The target was an Rrf2 family transcriptional regulator.

Target sequence: MRVSQKLEYACRAMAQLAKQADAKTITRLDEIAQREAVSSNFLVQILNDLRRSGLVTSKRGKFGGYLLSGKVDDITLFDIVQSVEPTLLEDTTNTEGASGAAVNKAWSSASTIFAASLRTIKLTDLTETDSGPMFYI

Starting minibinder sequence: SLVAEFRRRVRRRLRDLRENIRKEPENGEAYVKVMEGLAALAEAWVAEQVASGRLPRRDQRMLRRALRRFKRKFREVKRRVARAKRAANQ

In silico complex, binder last:
């Protein structure tokens, strides 16, 4: 499995905003970029995708920035992938050839399990509060 | 305490499993497969804590009991998913 730089940076940006989970805490783009070591140009793209998907809200003005939309406890890794790299969730196999139906069934099953796994990983699992020695449980 | 945190985490996982299956019953088997992996990690983690010798015997017993309760509850969910799938195929 290959996690793209865009997806990795999106997860970092979301985790940073989750650490500021007070709904009134607004974080500037440059603060996110600096704290999470993400280029500002790439972060603009990422935050636009996240905003369009309804995961973040932006506030305009001199003291503007970004904050999470809705309840942080309801956000999963699946939501982030769906927002910034939905093609990672696609199974493109077909059913051609003598073995095609079996091959397609195997990859479709694996894809479904992968999507389910992502839905079980909460954004809050990526914060220091949940990073103790039993993180995987 | 370590025992309390373990119980909190496994109870959260069971709650989330039931909710995900309720929302997406057609994917119940996929959620069960994911939980099988998490259950194996929980079992290994408890075994490591017990083997380390760092816990009082009371805490060791409490961790083992919490793991057994979690595994029992998970088996109940697995049986429900299996029954629901058989009913859907009829």
């Amino acid at each position: 499995m290959r996690v793209s730089q865009k997806l990795e940076y999106a997860c970092r940006a979301m985790a940073q905003l989750a650490k500021q989970a007070d709904a009134k805490t607004i974080t500037r783009l440059d603060e996110i970029a600096q704290r999470e070591a993400v280029s500002s140009n790439f972060l603009v793209q990422i935050l636009n995708d996240l905003r369009r998907s309804g995961l973040v809200t932006s506030k305009r003005g001199k003291f503007g920035g970004y904050l999470l939309s809705g309840k942080v406890d309801d956000i999963t890794l699946f939501d982030i992938v769906q927002s910034v790299e939905p093609t990672l969730l696609e199974d493109t196999t077909n059913t051609e050839g003598a073995s095609g139906a079996a091959v397609n069934k195997a990859w479709s099953s694996a894809s479904t399990i992968f999507a389910a796994s992502l839905r079980t990983i909460k954004l809050t699992d990526l914060t220091e509060t949940d990073s103790g020695p039993m993180f995987y449980i | 305490s370590l025992v309390a945190e373990f119980r909190r985490r496994v109870r959260r996982r069971l709650r989330d499993l039931r909710e995900n299956i309720r929302k997406e019953p057609e994917n119940g088997e996929a959620y069960v497969k994911v939980m099988e992996g998490l259950a194996a990690l929980a079992e290994a983690w408890v075994a490591e804590q017990v083997a380390s010798g760092r816990l009082p015997r009371r805490d060791q017993r409490m961790l083992r009991r919490a793991l057994r309760r979690f595994k029992r509850k998970f088996r109940e969910v697995k049986r429900r998913v299996a029954r629901a799938k058989r009913a859907a195929n009829q």

All structures, and all verdicts on whether a change strengthened, weakened or preserved binding, were computed rather than measured.

The first round tried R9K, a probable wash for binding. In helix 1 of the binder, R9 had rested against the target's M134 and hydrogen-bonded to its backbone. Lysine kept the packing and lost the hydrogen bond, but formed a salt bridge with target E128 and reached F135. Elsewhere, binder W45 lost contact with target I137. One long, positive side chain apparently could stand in for another, and the starting design remained the reference.

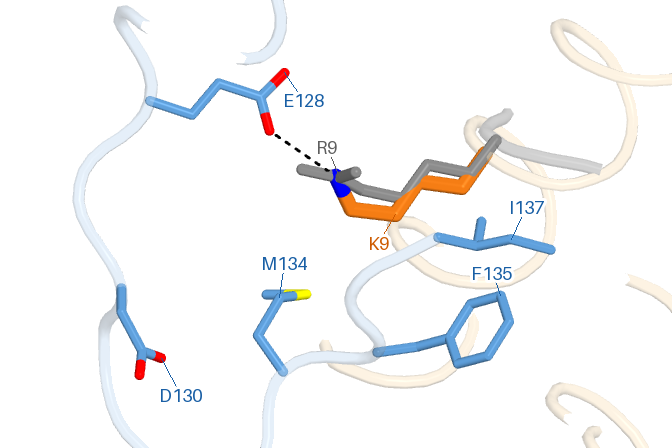
R9K near target E128, D130, M134, F135 and I137, with the old side chain gray, the new one orange and target residues blue. In every panel, a dashed line is a polar contact in that particular model; the text follows the consensus of the predictions, so the two can differ.

Next came W45V, and this binder was predicted to bind more strongly than the reference. Valine, in helix 2, touched the same target residues as tryptophan had, M134 and I137. The differences lay around it: binder L2 reached target P133, and binder R9 gained packing and a backbone hydrogen bond with target F135, although binder R13 stopped packing against I137. Removing the bulky ring may have let this stretch of the target settle more comfortably. W45V was carried forward.

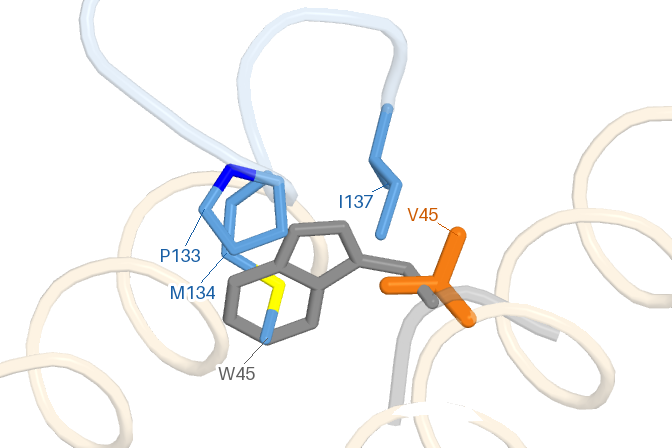
W45V beside target P133, M134 and I137.

With V34L, predicted binding worsened. Binder V34, in helix 2, had sat against A116 and S117 on a target helix. Leucine kept both contacts and added target I113, while binder R12 moved clear of the like-charged target K122. These changes looked harmless or helpful, so the contacts did not explain the loss. Possibly the longer side chain fitted less well between closely spaced helices. Valine stayed.

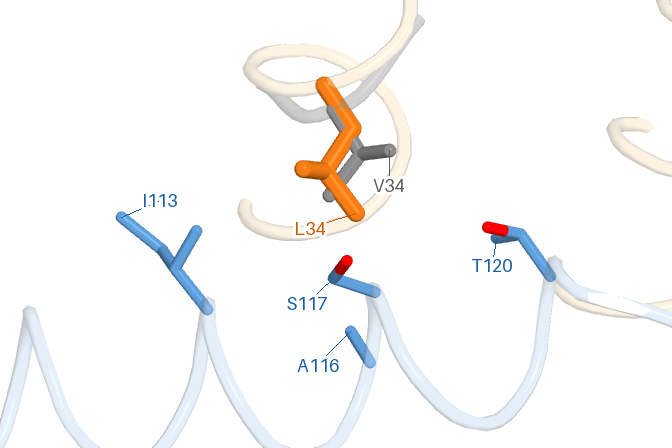
V34L facing target I113, A116, S117 and T120.

Assessment of R13M suggested far poorer binding. From helix 1, binder R13 had hydrogen-bonded to the target backbone at T120 and I137, linking a helix to the very end of the chain. The variant could not be placed reliably on the target, so its contacts were unknown. Methionine offered length but neither charge nor a side-chain hydrogen-bond donor, which probably cost the binder an anchor. The reference kept R13.

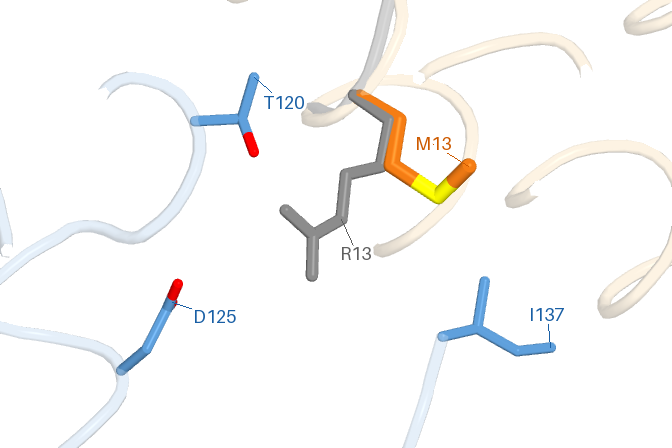
R13M laid onto the earlier design's pose, with target T120, D125 and I137.

It seemed that A42L/Q49L left predicted affinity much lower. Both positions lay in binder helix 2, where A42 had touched target I137 and Q49 had touched target P133. No trustworthy bound arrangement emerged for the pair. Leucine might have crowded the space occupied by alanine, or suited P133 poorly, but the round could not separate the two substitutions. Neither was kept.

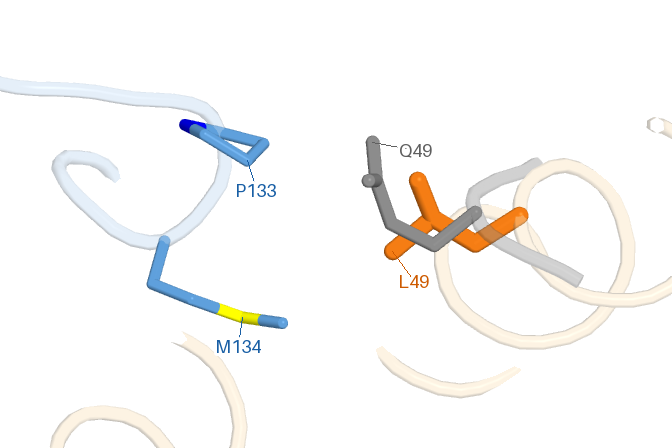
Q49L laid onto the earlier design's pose, with target P133 and M134.

The binder with M35F was expected to bind more avidly than the reference. Neither side chain at this helix 2 position made a lasting contact with the target. Elsewhere, binder R13 gained a salt bridge with target D125 and lost its hydrogen bond to T120, and binder Y31 also lost touch with T120. The benefit was presumably indirect, perhaps through the ring altering packing within the binder. M35F joined W45V in the reference.

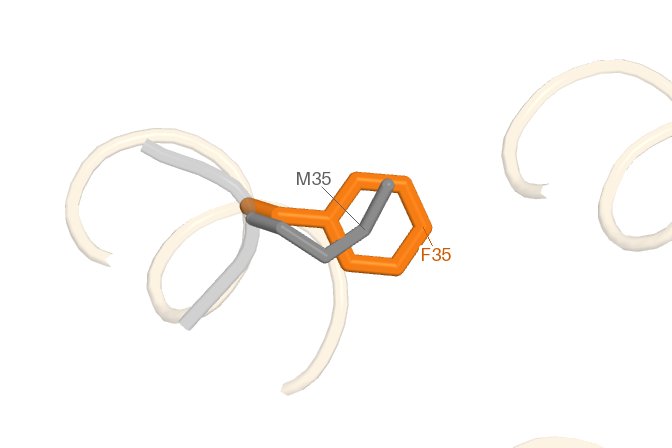
M35F, with no target residue close enough to be drawn.

R9A was a probable impairment, and a large one. In the current reference, binder R9 formed a salt bridge with target E128, hydrogen-bonded to the backbone of M134 and F135, and lay against M134, F135 and I137. With alanine, the modelling found no dependable placement for the binder. Unlike the lysine tried earlier, a methyl group supplied neither reach nor charge, a likely reason for the difference. The substitution was dropped.

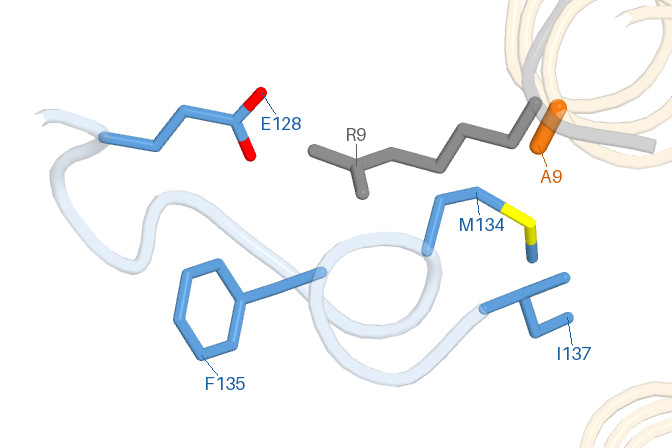
R9A with target E128, M134, F135 and I137.

Q49I was evaluated next, and the binder was predicted to bind far more weakly than the reference. Binder Q49 had leaned on target P133, whereas the isoleucine variant yielded no convincing complex. This time the loss belonged to position 49 alone. Greater hydrophobicity was evidently not enough, and isoleucine's branching close to the backbone may have been the wrong shape here. The reference was unchanged.

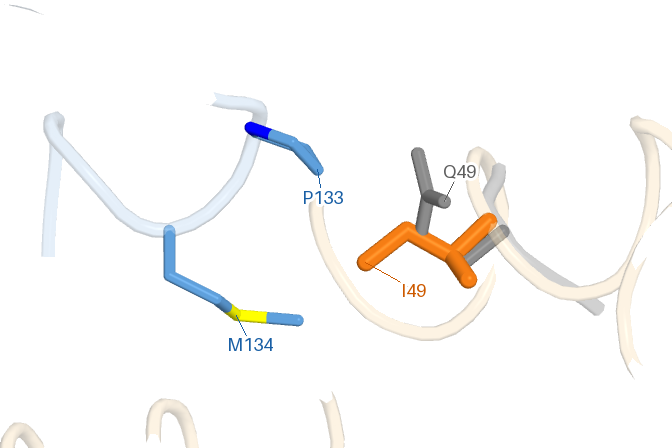
Q49I laid onto the earlier design's pose, with target P133 and M134.

With L41R/Q49Y, computed binding improved greatly. In helix 2, binder L41 had packed against target Y136, and arginine instead hydrogen-bonded to that residue's backbone. Binder Y49 kept the contact with target P133 and added packing and a backbone hydrogen bond with M134. Binder E48 also reached P133, while binder L2 left it and binder R9 let go of target F135. Aromatic rings often stack well on proline, and arginine readily donates hydrogen bonds to backbone carbonyls, so either substitution could have contributed. Both were carried forward.

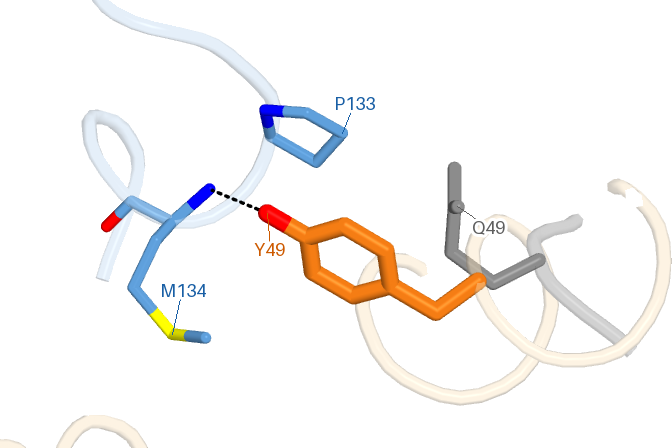
Q49Y beside target P133 and M134.

The calculation for Y31H pointed to much poorer binding. Binder Y31, early in helix 2, had covered target A116 and R119. Histidine reached only A116, and binder V34 lost its contact with target T120, although binder R13 regained a hydrogen bond to the T120 backbone. The smaller, more polar ring probably could not replace tyrosine's broad surface against the target helix. Y31 was retained.

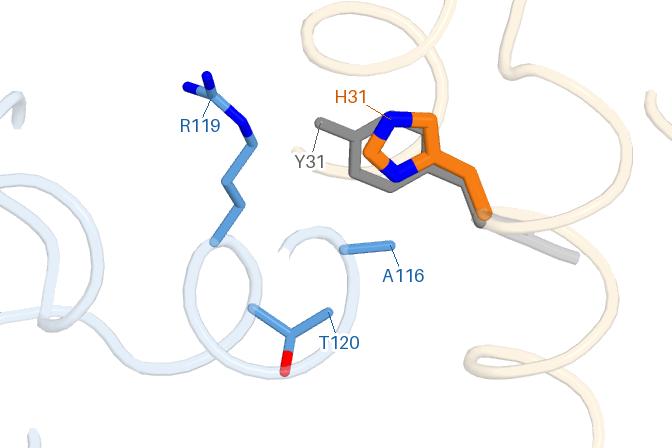
Y31H facing target A116, R119 and T120.

Y49F appeared to leave predicted affinity about where it was. Phenylalanine still lay against target P133 and M134 but, lacking the hydroxyl, made no hydrogen bond to the M134 backbone. Binder V45 also lost contact with M134. The comparison suggested that the ring mattered more than the hydrogen bond at position 49, consistent with the poor showing of isoleucine. The reference kept tyrosine.

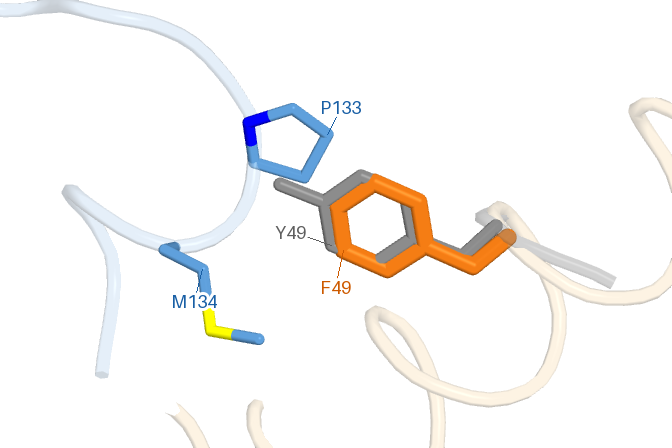
Y49F beside target P133 and M134.

The binder with E5L/E76R was expected to hold the target less avidly than the reference. In helix 1, leucine touched target M134 just as E5 had, while position 76, in helix 3, had no persistent target contact with either side chain. Binder V45 lost its packing against M134. These small differences did not clearly explain the decline or show which substitution caused it, and both were discarded.

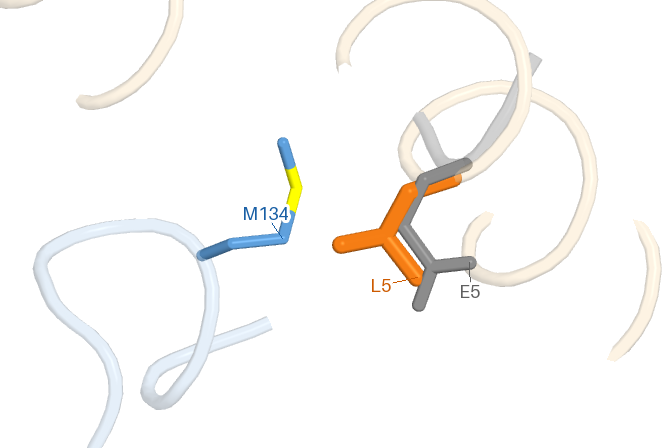
E5L beside target M134.

N27E came out as a probable impairment. This binder loop residue only grazed target T112, whether asparagine or glutamate. However, nearby binder A30 lost its contacts with target T112 and I113, and the more distant binder Y49 lost its hydrogen bond to target M134. Changing the loop may have shifted how helix 2 lay along the target. N27 stayed in place.

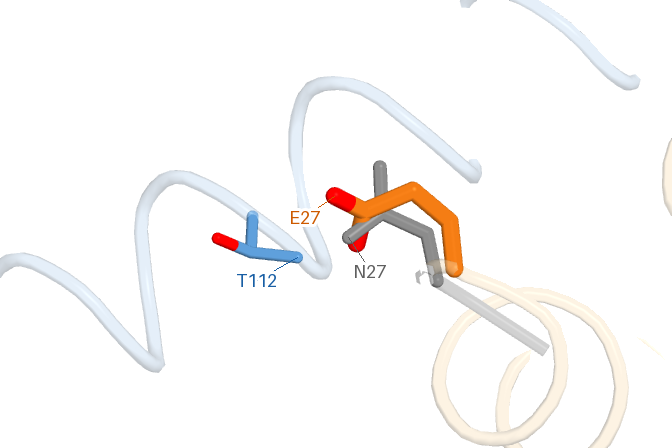
N27E near target T112.

F6W/E24K was then evaluated, and its modelled binding was far weaker than the reference's. In helix 1, tryptophan kept F6's contacts with target M134 and I137. In the binder's loop, lysine replaced E24's salt bridge to target R119 with a close approach between two positive charges. Helix 2 suffered too: V34 lost target T120, V45 lost target I137, and Y49 lost its hydrogen bond to target M134. Repulsion was a plausible cause, but tryptophan's bulk could have contributed. Neither substitution was adopted.

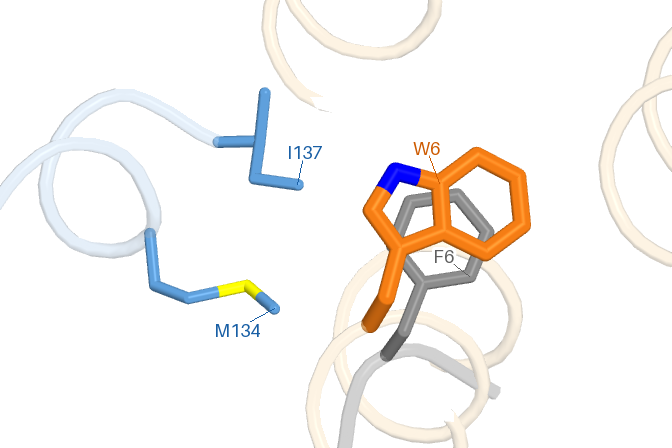
F6W beside target M134 and I137.

Binding with V45F was predicted to worsen. Phenylalanine touched target P133, M134 and I137, as valine had, but its neighbours paid a price. Binder E48 lost P133, and binder Y49 lost both packing and hydrogen bonding with M134, although binder L2 regained P133. Together with the earlier gain from removing tryptophan, this suggested that a large ring at position 45 interfered with the surrounding fit. Valine was kept.

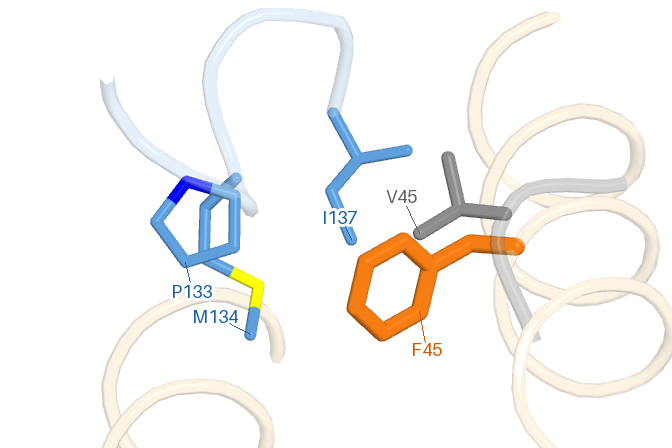
V45F with target P133, M134 and I137.

Modelling of V45Y/Y49R suggested poorer binding. Binder Y45 retained the contacts with target P133, M134 and I137, but R49 found no stable partner where tyrosine had engaged P133 and M134. Binder L2 and E48 lost target M134 and P133, respectively. A hydrogen bond from binder R9 to the target's F135 backbone and a salt bridge from binder R12 to target E128 apparently did not compensate. Either added bulk at 45 or the missing ring at 49 could have been responsible, and the pair was set aside.

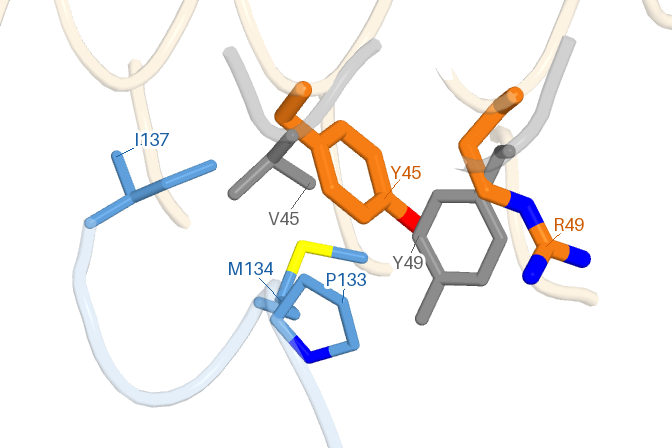
V45Y/Y49R with target P133, M134 and I137.

R9Y seemed to leave computed affinity far lower. Binder R9 had paired with target E128, hydrogen-bonded to the M134 backbone and packed against M134 and I137. Tyrosine touched only target F135, which binder V45 now also reached. Along helix 1, E5 lost target M134, F6 lost target I137, and R12 lost its salt bridge with target D125. Set beside lysine and alanine, this implied that the position needed a flexible, positive side chain rather than size alone. R9 remained.

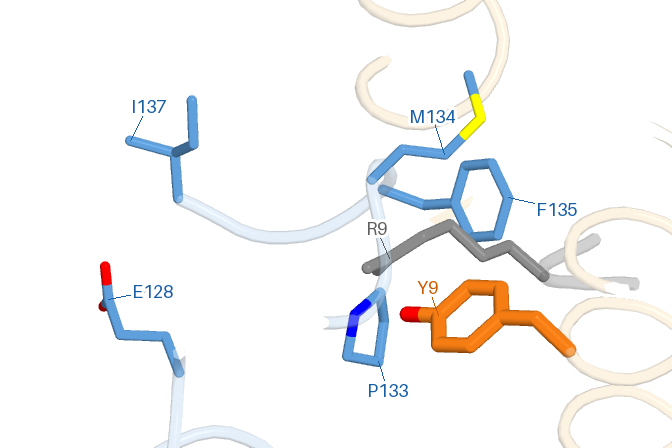
R9Y with target E128, P133, M134, F135 and I137.

The best design overall carried M35F/L41R/W45V/Q49Y. It was predicted to bind far better than the starting design, with a confidently modelled interface.

Final sequence: SLVAEFRRRVRRRLRDLRENIRKEPENGEAYVKVFEGLAARAEAVVAEYVASGRLPRRDQRMLRRALRRFKRKFREVKRRVARAKRAANQ

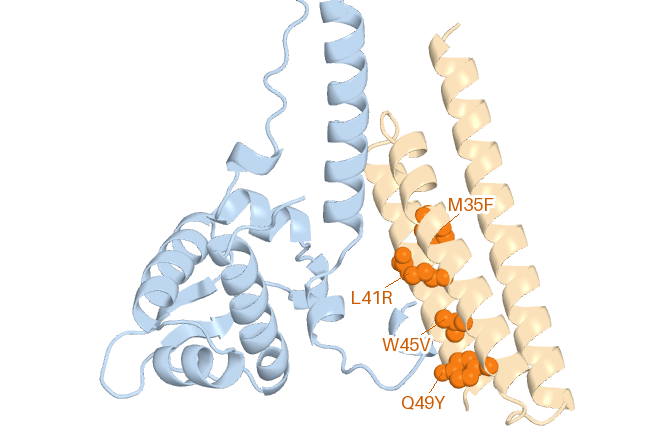
The whole final complex, with the target pale blue, the binder pale orange and the side chains that differ from the start as orange spheres.

Taken together, the predictions favored a binder that cradled the target's end segment, P133 to I137, between helices 1 and 2. Binder L2, E5, F6, L38 and E48 lined this patch, and the preferred pattern was a compact valine at 45 beside an aromatic ring, tyrosine or phenylalanine, at 49. Binder R41 added a hydrogen bond to the target backbone, though its benefit was never separated from that of Y49. Binder F35 appeared to help indirectly.

The predictions also favored long, positive side chains on helix 1: arginine or lysine at 9, facing target E128, and arginine at 13, engaging target D125 and the I137 backbone. Binder R12, D16 and E24 complemented target D125, K122 and R119, respectively. Against the target helix spanning T112 to T120, the preferred binder residues were a broad tyrosine at 31 and a small valine at 34, with asparagine at 27 in the preceding loop.

The changes to avoid, on these predictions, were neutral replacements at binder positions 9 and 13, large rings at 45, leucine at 34, histidine at 31, glutamate at 27 and isoleucine at 49. A positive charge facing target R119 also looked unfavorable, although it was tried only alongside another substitution.